Interviewer: A tyrosine near the end of our target, an N-acetylmuramoyl-L-alanine amidase domain-containing protein from Lactobacillaceae, meets two nanobody loops at once.

The target is: MEYRYGKPEGVVVHETANYNDSISGEINYAMNHYNSAFVHSYVDDSRIINVANTDLKCWGSGGGGNARFVQFEQVEVHSADSFASEVNNAAYYTAYLLNKYGLGVQTEQNGSGTIWSHHNVSQNLVDTDHTDPDGYWTTNANSFFGTGYNMATFTELVEYYYVQF

The starting nanobody is: QVQLVESGGGSVQAGGSLRLSCAASGSKLEFNFMGWYRQAPGKQRELVAAILAFQFTMYADFVKGRFTISRDNAKNTVYLQMNSLKPEDTAVYYCKAMAPFSIEDWEFNKYWGQGTQVTVSS

Predicted complex (target, then binder):
């Protein structure tokens, strides 16, 4: 279960695409189906729960992504407060992981970078059709704040935390 | 223990301004999330503005353009400058702060102030 070069090269951010589930429900499902798919961690507005050792790969985004990245899921939350709290916690955790593994802060471009969405992995490393977390972020940021939230915005917030580690 | 103390509330006429302050005390923790919330009678508490990672701001759509959140990290204090106030802004305003306890716990403690009344008369 080792990464292709013995350590992760970046982070993949996902979201669960399950409107009606909690972080505990998502983890319970994942633990009962870990042979099919799992990620290292789950994030909501209050917690980051690590369910697998980040020093070893998981099965979150297909072979090319799994061989390279620490991966985590954002649980779908339903208020401006919880969404702001969750994007905060996800960015903080991403910065922590990048620092832990001696990686820089670089949004994916042309198959290279340290911060990837599941959508980026689908486009650039594996032949799949996942689009998360793009729609989740866009819908909620627009609904609650009248603004956008995307990989560039996420990377900006990650960088604010990263320089503080 | 961490305490959040709001100040600067009061009564103003429509079109007026107020500046709310929230000072955090009782801990050396640096809060990486601070925010202002409001609750009008019979309504749910709602986010007004948040400041993440000491400088990344988010504003609820309904108040963007009239209010400005800022913080003084040396004083562990967050401010809300409220301009062009409307009667609809009448509410109790609460300060929230959030910080992780430790990397191993991955819990984000949430702290709330007692609230300060803002009343905007027409």
């Amino acid at each position: 279960m080792e990464y292709r070069y013995g350590k992760p090269e970046g982070v993949v951010v996902h979201e669960t695409a399950n409107y009606n589930d909690s972080i505990s429900g998502e983890i319970n499902y994942a633990m009962n189906h870990y042979n099919s798919a799992f990620v290292h961690s789950y994030v909501d507005d209050s917690r980051i729960i690590n369910v697998a050792n980040t020093d070893l790969k998981c099965w979150g985004s297909g072979g090319g992504g799994n061989a390279r990245f620490v991966q985590f899921e954002q649980v779908e939350v339903h208020s401006a407060d919880s969404f702001a709290s969750e994007v905060n916690n996800a960015a903080y955790y991403t910065a922590y992981l990048l620092n832990k593994y001696g990686l820089g802060v670089q949004t994916e471009q042309n198959g290279s970078g340290t911060i990837w969405s599941h959508h980026n992995v689908s486009q650039n490393l594996v032949d799949t059709d996942h689009t998360d977390p793009d729609g989740y972020w866009t819908t909620n940021a627009n609904s609650f704040f009248g603004t956008g939230y995307n990989m560039a915005t996420f990377t900006e917030l990650v960088e604010y935390y990263y320089v503080q580690f | 223990q961490v305490q959040l103390v709001e100040s600067g509330g009061g009564s103003v006429q429509a079109g007026g301004s107020l500046r709310l302050s929230c000072a955090a005390s009782g801990s050396k923790l640096e809060f990486n999330f601070m925010g202002w919330y409001r609750q009008a009678p019979g309504k749910q508490r709602e986010l007004v503005a948040a400041i993440l990672a000491f400088q990344f701001t988010m504003y609820a759509d309904f108040v963007k353009g009239r209010f400005t959140i800022s913080r003084d990290n040396a004083k562990n204090t967050v401010y809300l400058q409220m301009n062009s106030l409307k009667p609809e802004d009448t509410a109790v305003y609460y300060c929230k702060a959030m910080a992780p306890f430790s990397i191993e716990d991955w819990e984000f403690n949430k702290y709330w102030g007692q609230g300060t009344q803002v009343t905007v008369s027409s």

How should we read the designs?

Designer: Structures and shifts in binding alike are computed, not measured. Numbering is sequential along each chain, making that tyrosine Y161. Substituted residues are always the binder's, and the partners they touch are the target's. Each design is compared with the best so far, the template.

Interviewer: Take A53G with F108P. A53 touches Y160 and Y161, while F108 lies against S46, I48, N89 and Y92.

Designer: The pair is expected to give a weaker binder. Both positions lose their backbone hydrogen bonds and most packing. Proline has neither an aromatic ring nor a backbone NH, which may contribute.

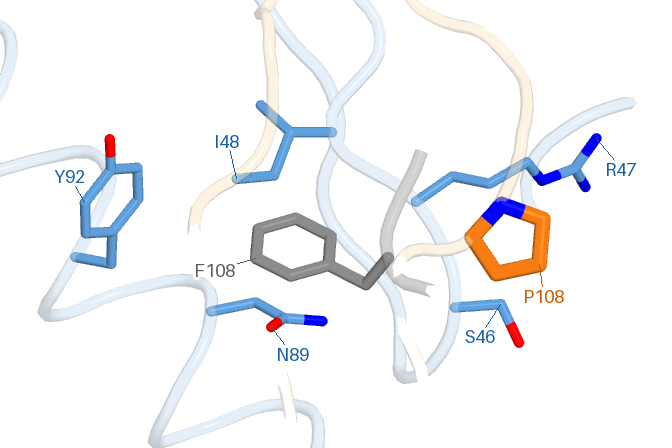
F108P near target S46, I48 and Y92, with the old side chain gray, the new orange and the target blue. Here and below, any dashes link polar atoms that lie close in one sampled model; a bond that most other predictions lack is treated as absent in the text.

Interviewer: What about F33Y, A53I, F56L and K110L? F33 rests on A84, S85 and N88, A53 and F56 share Y160, and K110 pairs with D45.

Designer: A much weaker binder is expected. No reliable pose emerges, so the cause stays open.

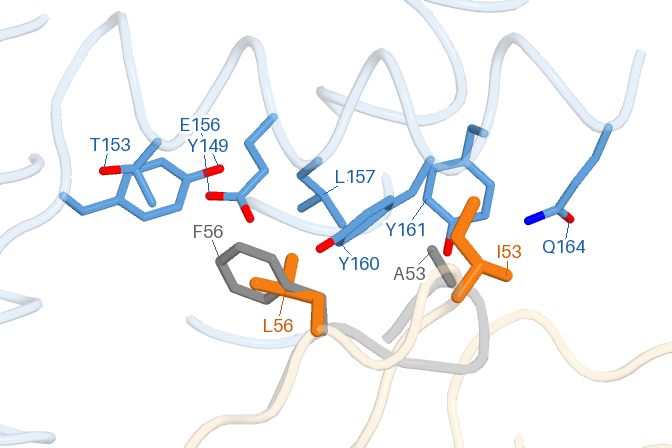
A53I and F56L, overlaid on the template's pose, near target L157, Y160 and Y161.

Interviewer: And Q55I, at a Y160 contact, with F108P beside S46?

Designer: That is expected to be a weaker binder. I55 adds E156 and L157, but P108 again loses the S46 backbone bond, making proline the likelier culprit.

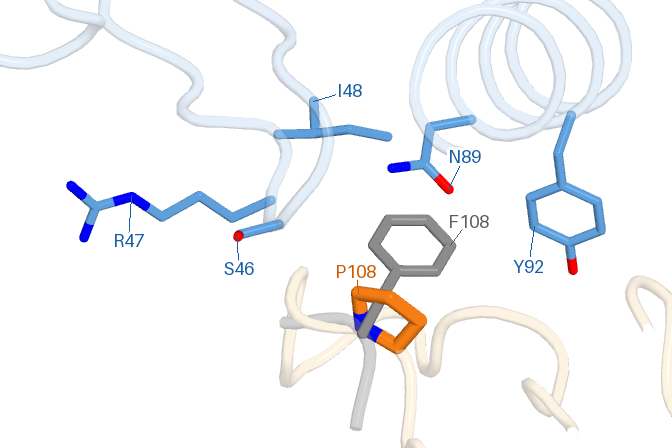
F108P near target S46, N89 and Y92.

Interviewer: F33L and K110Y change the ring on A84 and the charge facing D45. What follows?

Designer: Predicted binding is far weaker, with no dependable placement. Tyrosine cannot keep the salt bridge, which may matter.

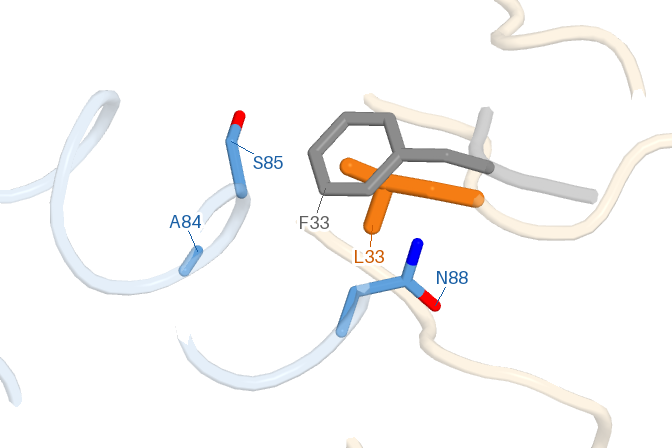
F33L near target A84, S85 and N88.

Interviewer: How about A53Y and Q55V, where both originals touch Y160?

Designer: Expect a much weaker binder. The pose is uncertain, but tyrosine may crowd a space that suits alanine.

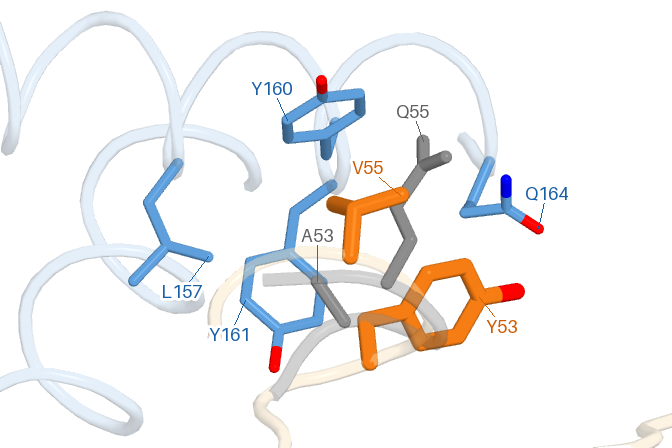
A53Y and Q55V near target Y160 and Y161.

Interviewer: Consider F33H, Y59M, W106L and E107S. F33 meets A84, Y59 grazes F145, W106 holds I48, and E107 touches R47.

Designer: Together they are expected to make a far weaker binder. Without a trustworthy complex, I cannot apportion the loss.

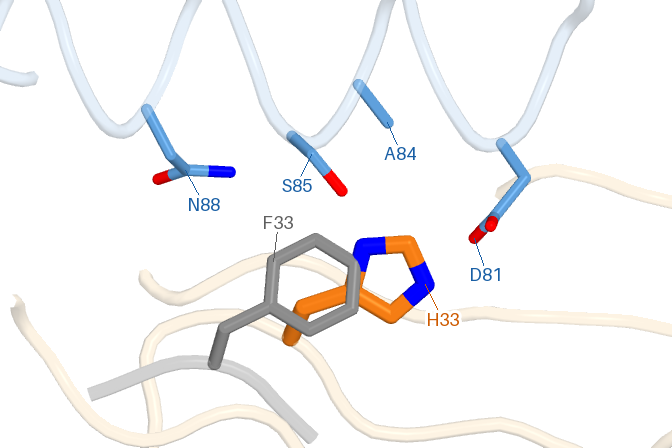
F33H near target D81, A84 and S85.

Interviewer: What of N32D and M98K, at contacts with Y161 and S85 respectively?

Designer: The prediction is a much weaker binder, with no settled pose. Partly burying new charges could be costly.

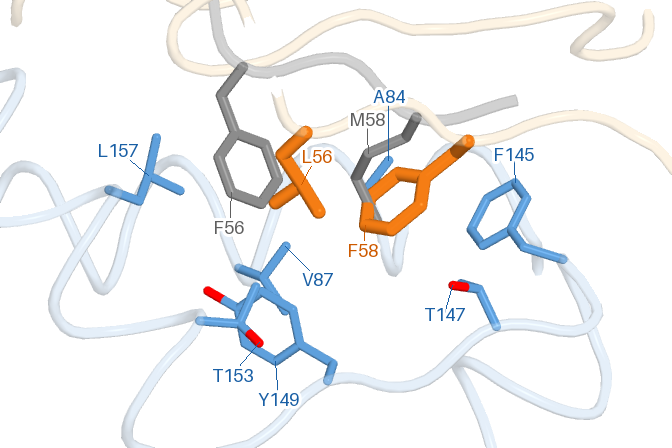
M58F and F56L, a preview of a separate design, near target F145 and T153.

Interviewer: That separate design combines N32S, F56L, M58F and F108P, whose originals touch Y161, L157, F145 and S46 respectively. How does it fare?

Designer: It is expected to bind far more weakly, and its position is unresolved. Proline is again a suspect.

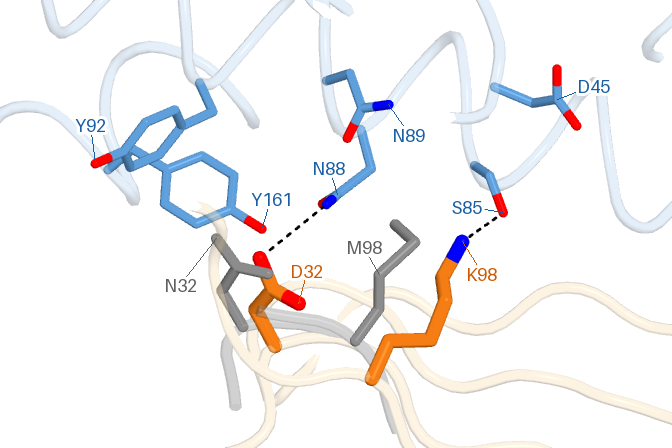
M98K and N32D near target S85, N88 and Y161.

Interviewer: Now A53D, M58W, W106M and E107Y, which replace residues on Y161, F145, I48 and R47?

Designer: A far weaker binder is predicted. With no credible pose, contacts cannot explain why.

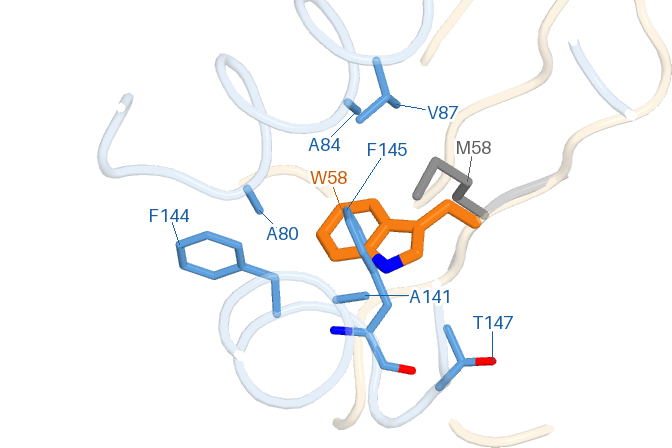
M58W, overlaid on the template's pose, near target A84 and F145.

Interviewer: N32 bonds through its backbone to Y161, and P100 leans on Y92. What do N32T and P100K do?

Designer: They are expected to make a stronger binder, which becomes the template. Both contacts persist, and T32 also reaches Y92. Threonine's methyl group may suit that ring, though either substitution could be responsible.

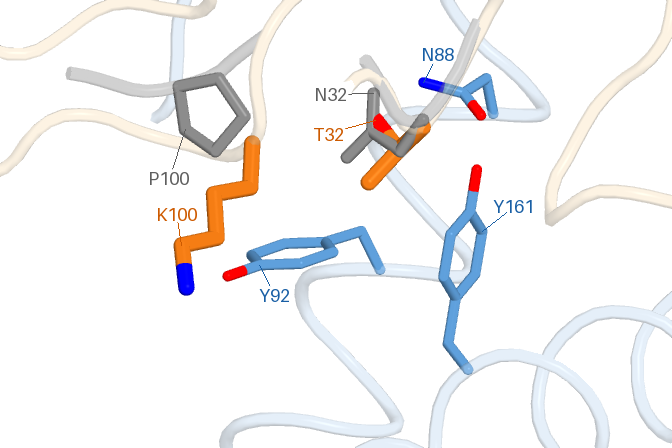
N32T and P100K near target N88, Y92 and Y161.

Interviewer: Then T32S and F56W? T32 spans Y92 and Y161, and F56 covers T153, L157 and Y160.

Designer: This is expected to be a much weaker binder. Its placement is unreliable; the missing methyl or the bulkier ring might be responsible.

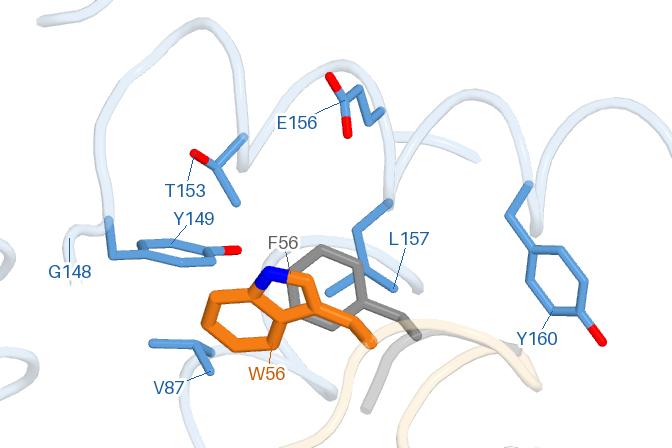
F56W near target T153, L157 and Y160.

Interviewer: Suppose we take T32S, F54E, F101Y and F108L. F54 touches Q164, and the other originals all meet Y92.

Designer: Expected binding is far weaker. Y101 keeps its contacts, but E54 only skims Q164, and S32 and L108 leave Y92. L108 also loses I48 while retaining the S46 backbone bond, suggesting that side-chain packing matters here too.

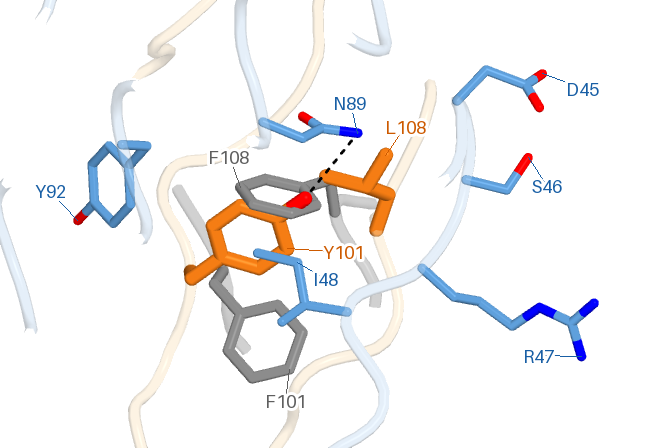
F108L and F101Y near target I48, N89 and Y92.

Interviewer: And L52Y with Y59F? L52 sits against N88 and L157, while Y59 brushes F145.

Designer: They are expected to yield a much weaker binder. Y52 gains a hydrogen bond to A84's backbone, but binder A53, F54 and F56 each lose a contact. The larger ring perhaps displaces CDR2.

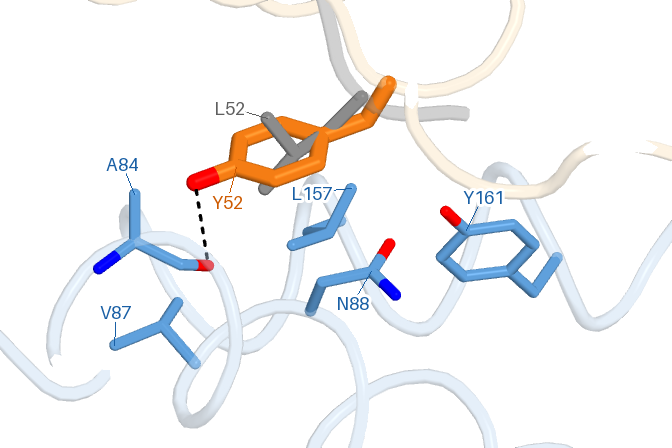
L52Y near target A84, N88 and L157.

Interviewer: What happens with F33L, A53P, F101M and K110R, at contacts with N88, Y161, Y92 and D45 respectively?

Designer: A weaker binder is the expectation. R110 preserves the salt bridge, but L33 loses N88, P53 loses the Y161 backbone bond, and M101 finds no lasting partner. Those losses probably outweigh arginine's added hydrogen bonds.

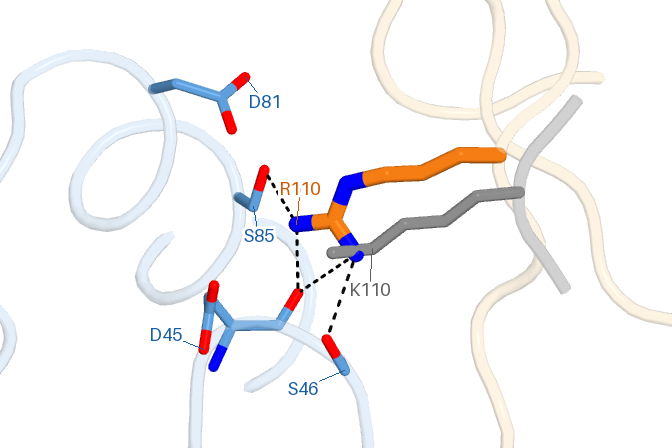
K110R near target D45, S46 and S85.

Interviewer: How do F54D and Q55I fare, given that F54 touches Q164 and Q55 touches Y160?

Designer: This design is expected to be a stronger binder, and both substitutions carry forward. Both new residues meet Y160, and I55 adds L157. Isoleucine plausibly suits this hydrophobic helix face, and its earlier pairing with proline may have masked a benefit.

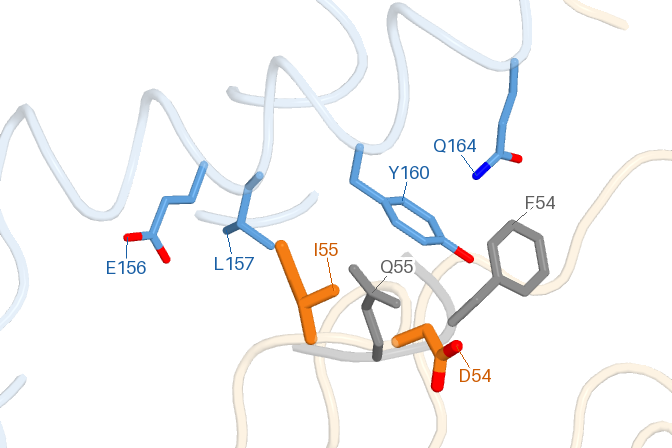
Q55I and F54D near target L157, Y160 and Q164.

Interviewer: Take A53G, M58F, I103F and W106Y. A53 meets Y160 and Y161, M58 meets A84 and F145, and I103 and W106 share Y96.

Designer: A stronger binder is expected, so this becomes the template. F58 extends to V87, T147 and Y149, G53 restores the backbone bond to Y161, and F103 stays on Y96, although Y106 nearly disengages. Better filling around F58 may help, but no substitution is isolated.

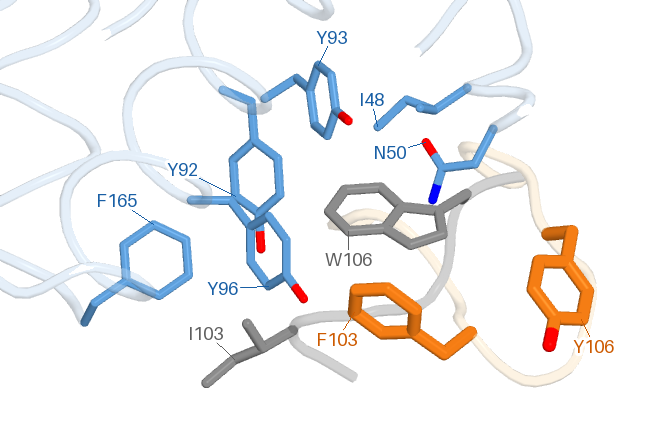
W106Y and I103F near target I48, Y92 and Y96.

Interviewer: What about L52E, M98K, F101A and F108S? L52 touches L157, M98 touches S85, and both phenylalanines cover I48 and Y92.

Designer: That is expected to be a far weaker binder, lacking a convincing pose. Removing rings and charging nonpolar contacts probably undermines packing.

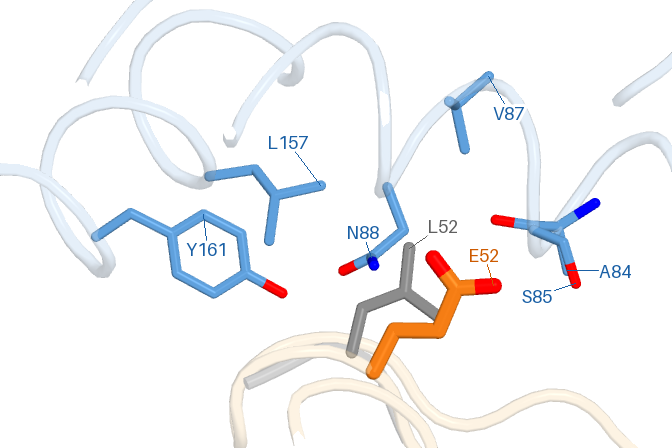
L52E near target N88 and L157.

Interviewer: And F33Y with D54E, where F33 lies on A84, S85 and N88, and D54 on Y160?

Designer: Predicted binding is about the same, so the template stays. Y33 keeps those partners and E54 adds a hydrogen bond to Y160. Preserving the ring and the charge seems tolerated.

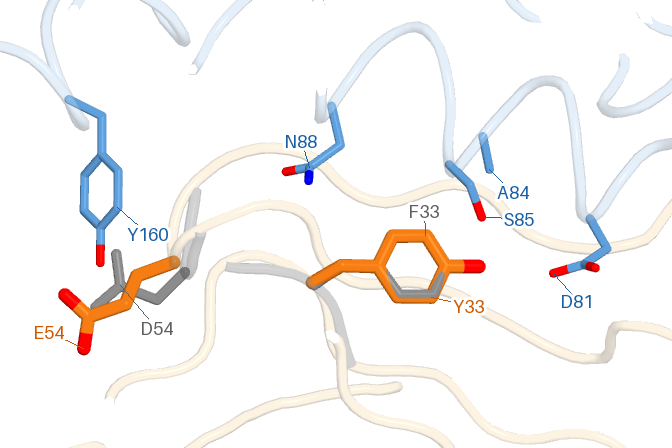
F33Y and D54E near target A84, N88 and Y160.

Interviewer: Which design is best overall?

Designer: The one carrying N32T, A53G, F54D, Q55I, M58F, P100K, I103F and W106Y, which is expected to be a much stronger binder than the start.

Its sequence is: QVQLVESGGGSVQAGGSLRLSCAASGSKLEFTFMGWYRQAPGKQRELVAAILGDIFTFYADFVKGRFTISRDNAKNTVYLQMNSLKPEDTAVYYCKAMAKFSFEDYEFNKYWGQGTQVTVSS

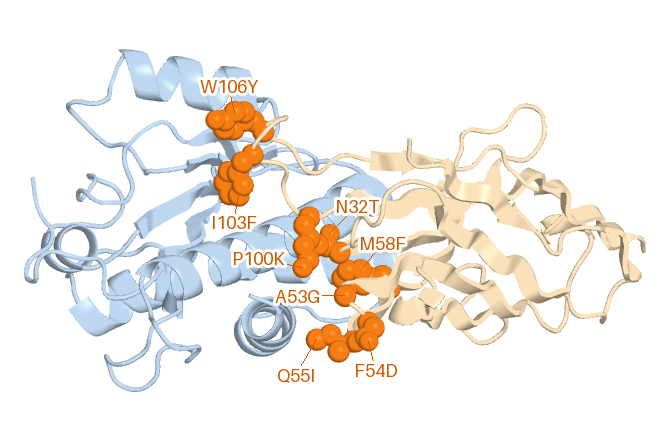
The final complex, with the target pale blue, the binder pale orange and substituted side chains as orange spheres.

Interviewer: So what does this target want from a binder?

Designer: The predictions favor hydrophobic packing bordered by salt bridges. Binder F58 fills the patch around target V87, F145 and Y149, while binder F101 and F108 cover target I48 and Y92. Phenylalanine or tyrosine suits binder position 33, against target A84 and N88. Binder L52 and I55 offer aliphatic surfaces to target L157, and the binder's small T32 and G53 present their backbones to target Y161. Binder K96 and K110 pair with target D81 and D45.

They disfavor designs with proline or smaller side chains at binder position 108, bulk at 53, tyrosine or glutamate at 52, serine at 32, lysine at 98, or no positive charge at 110. Because the substitutions come in groups, each preference remains an inference.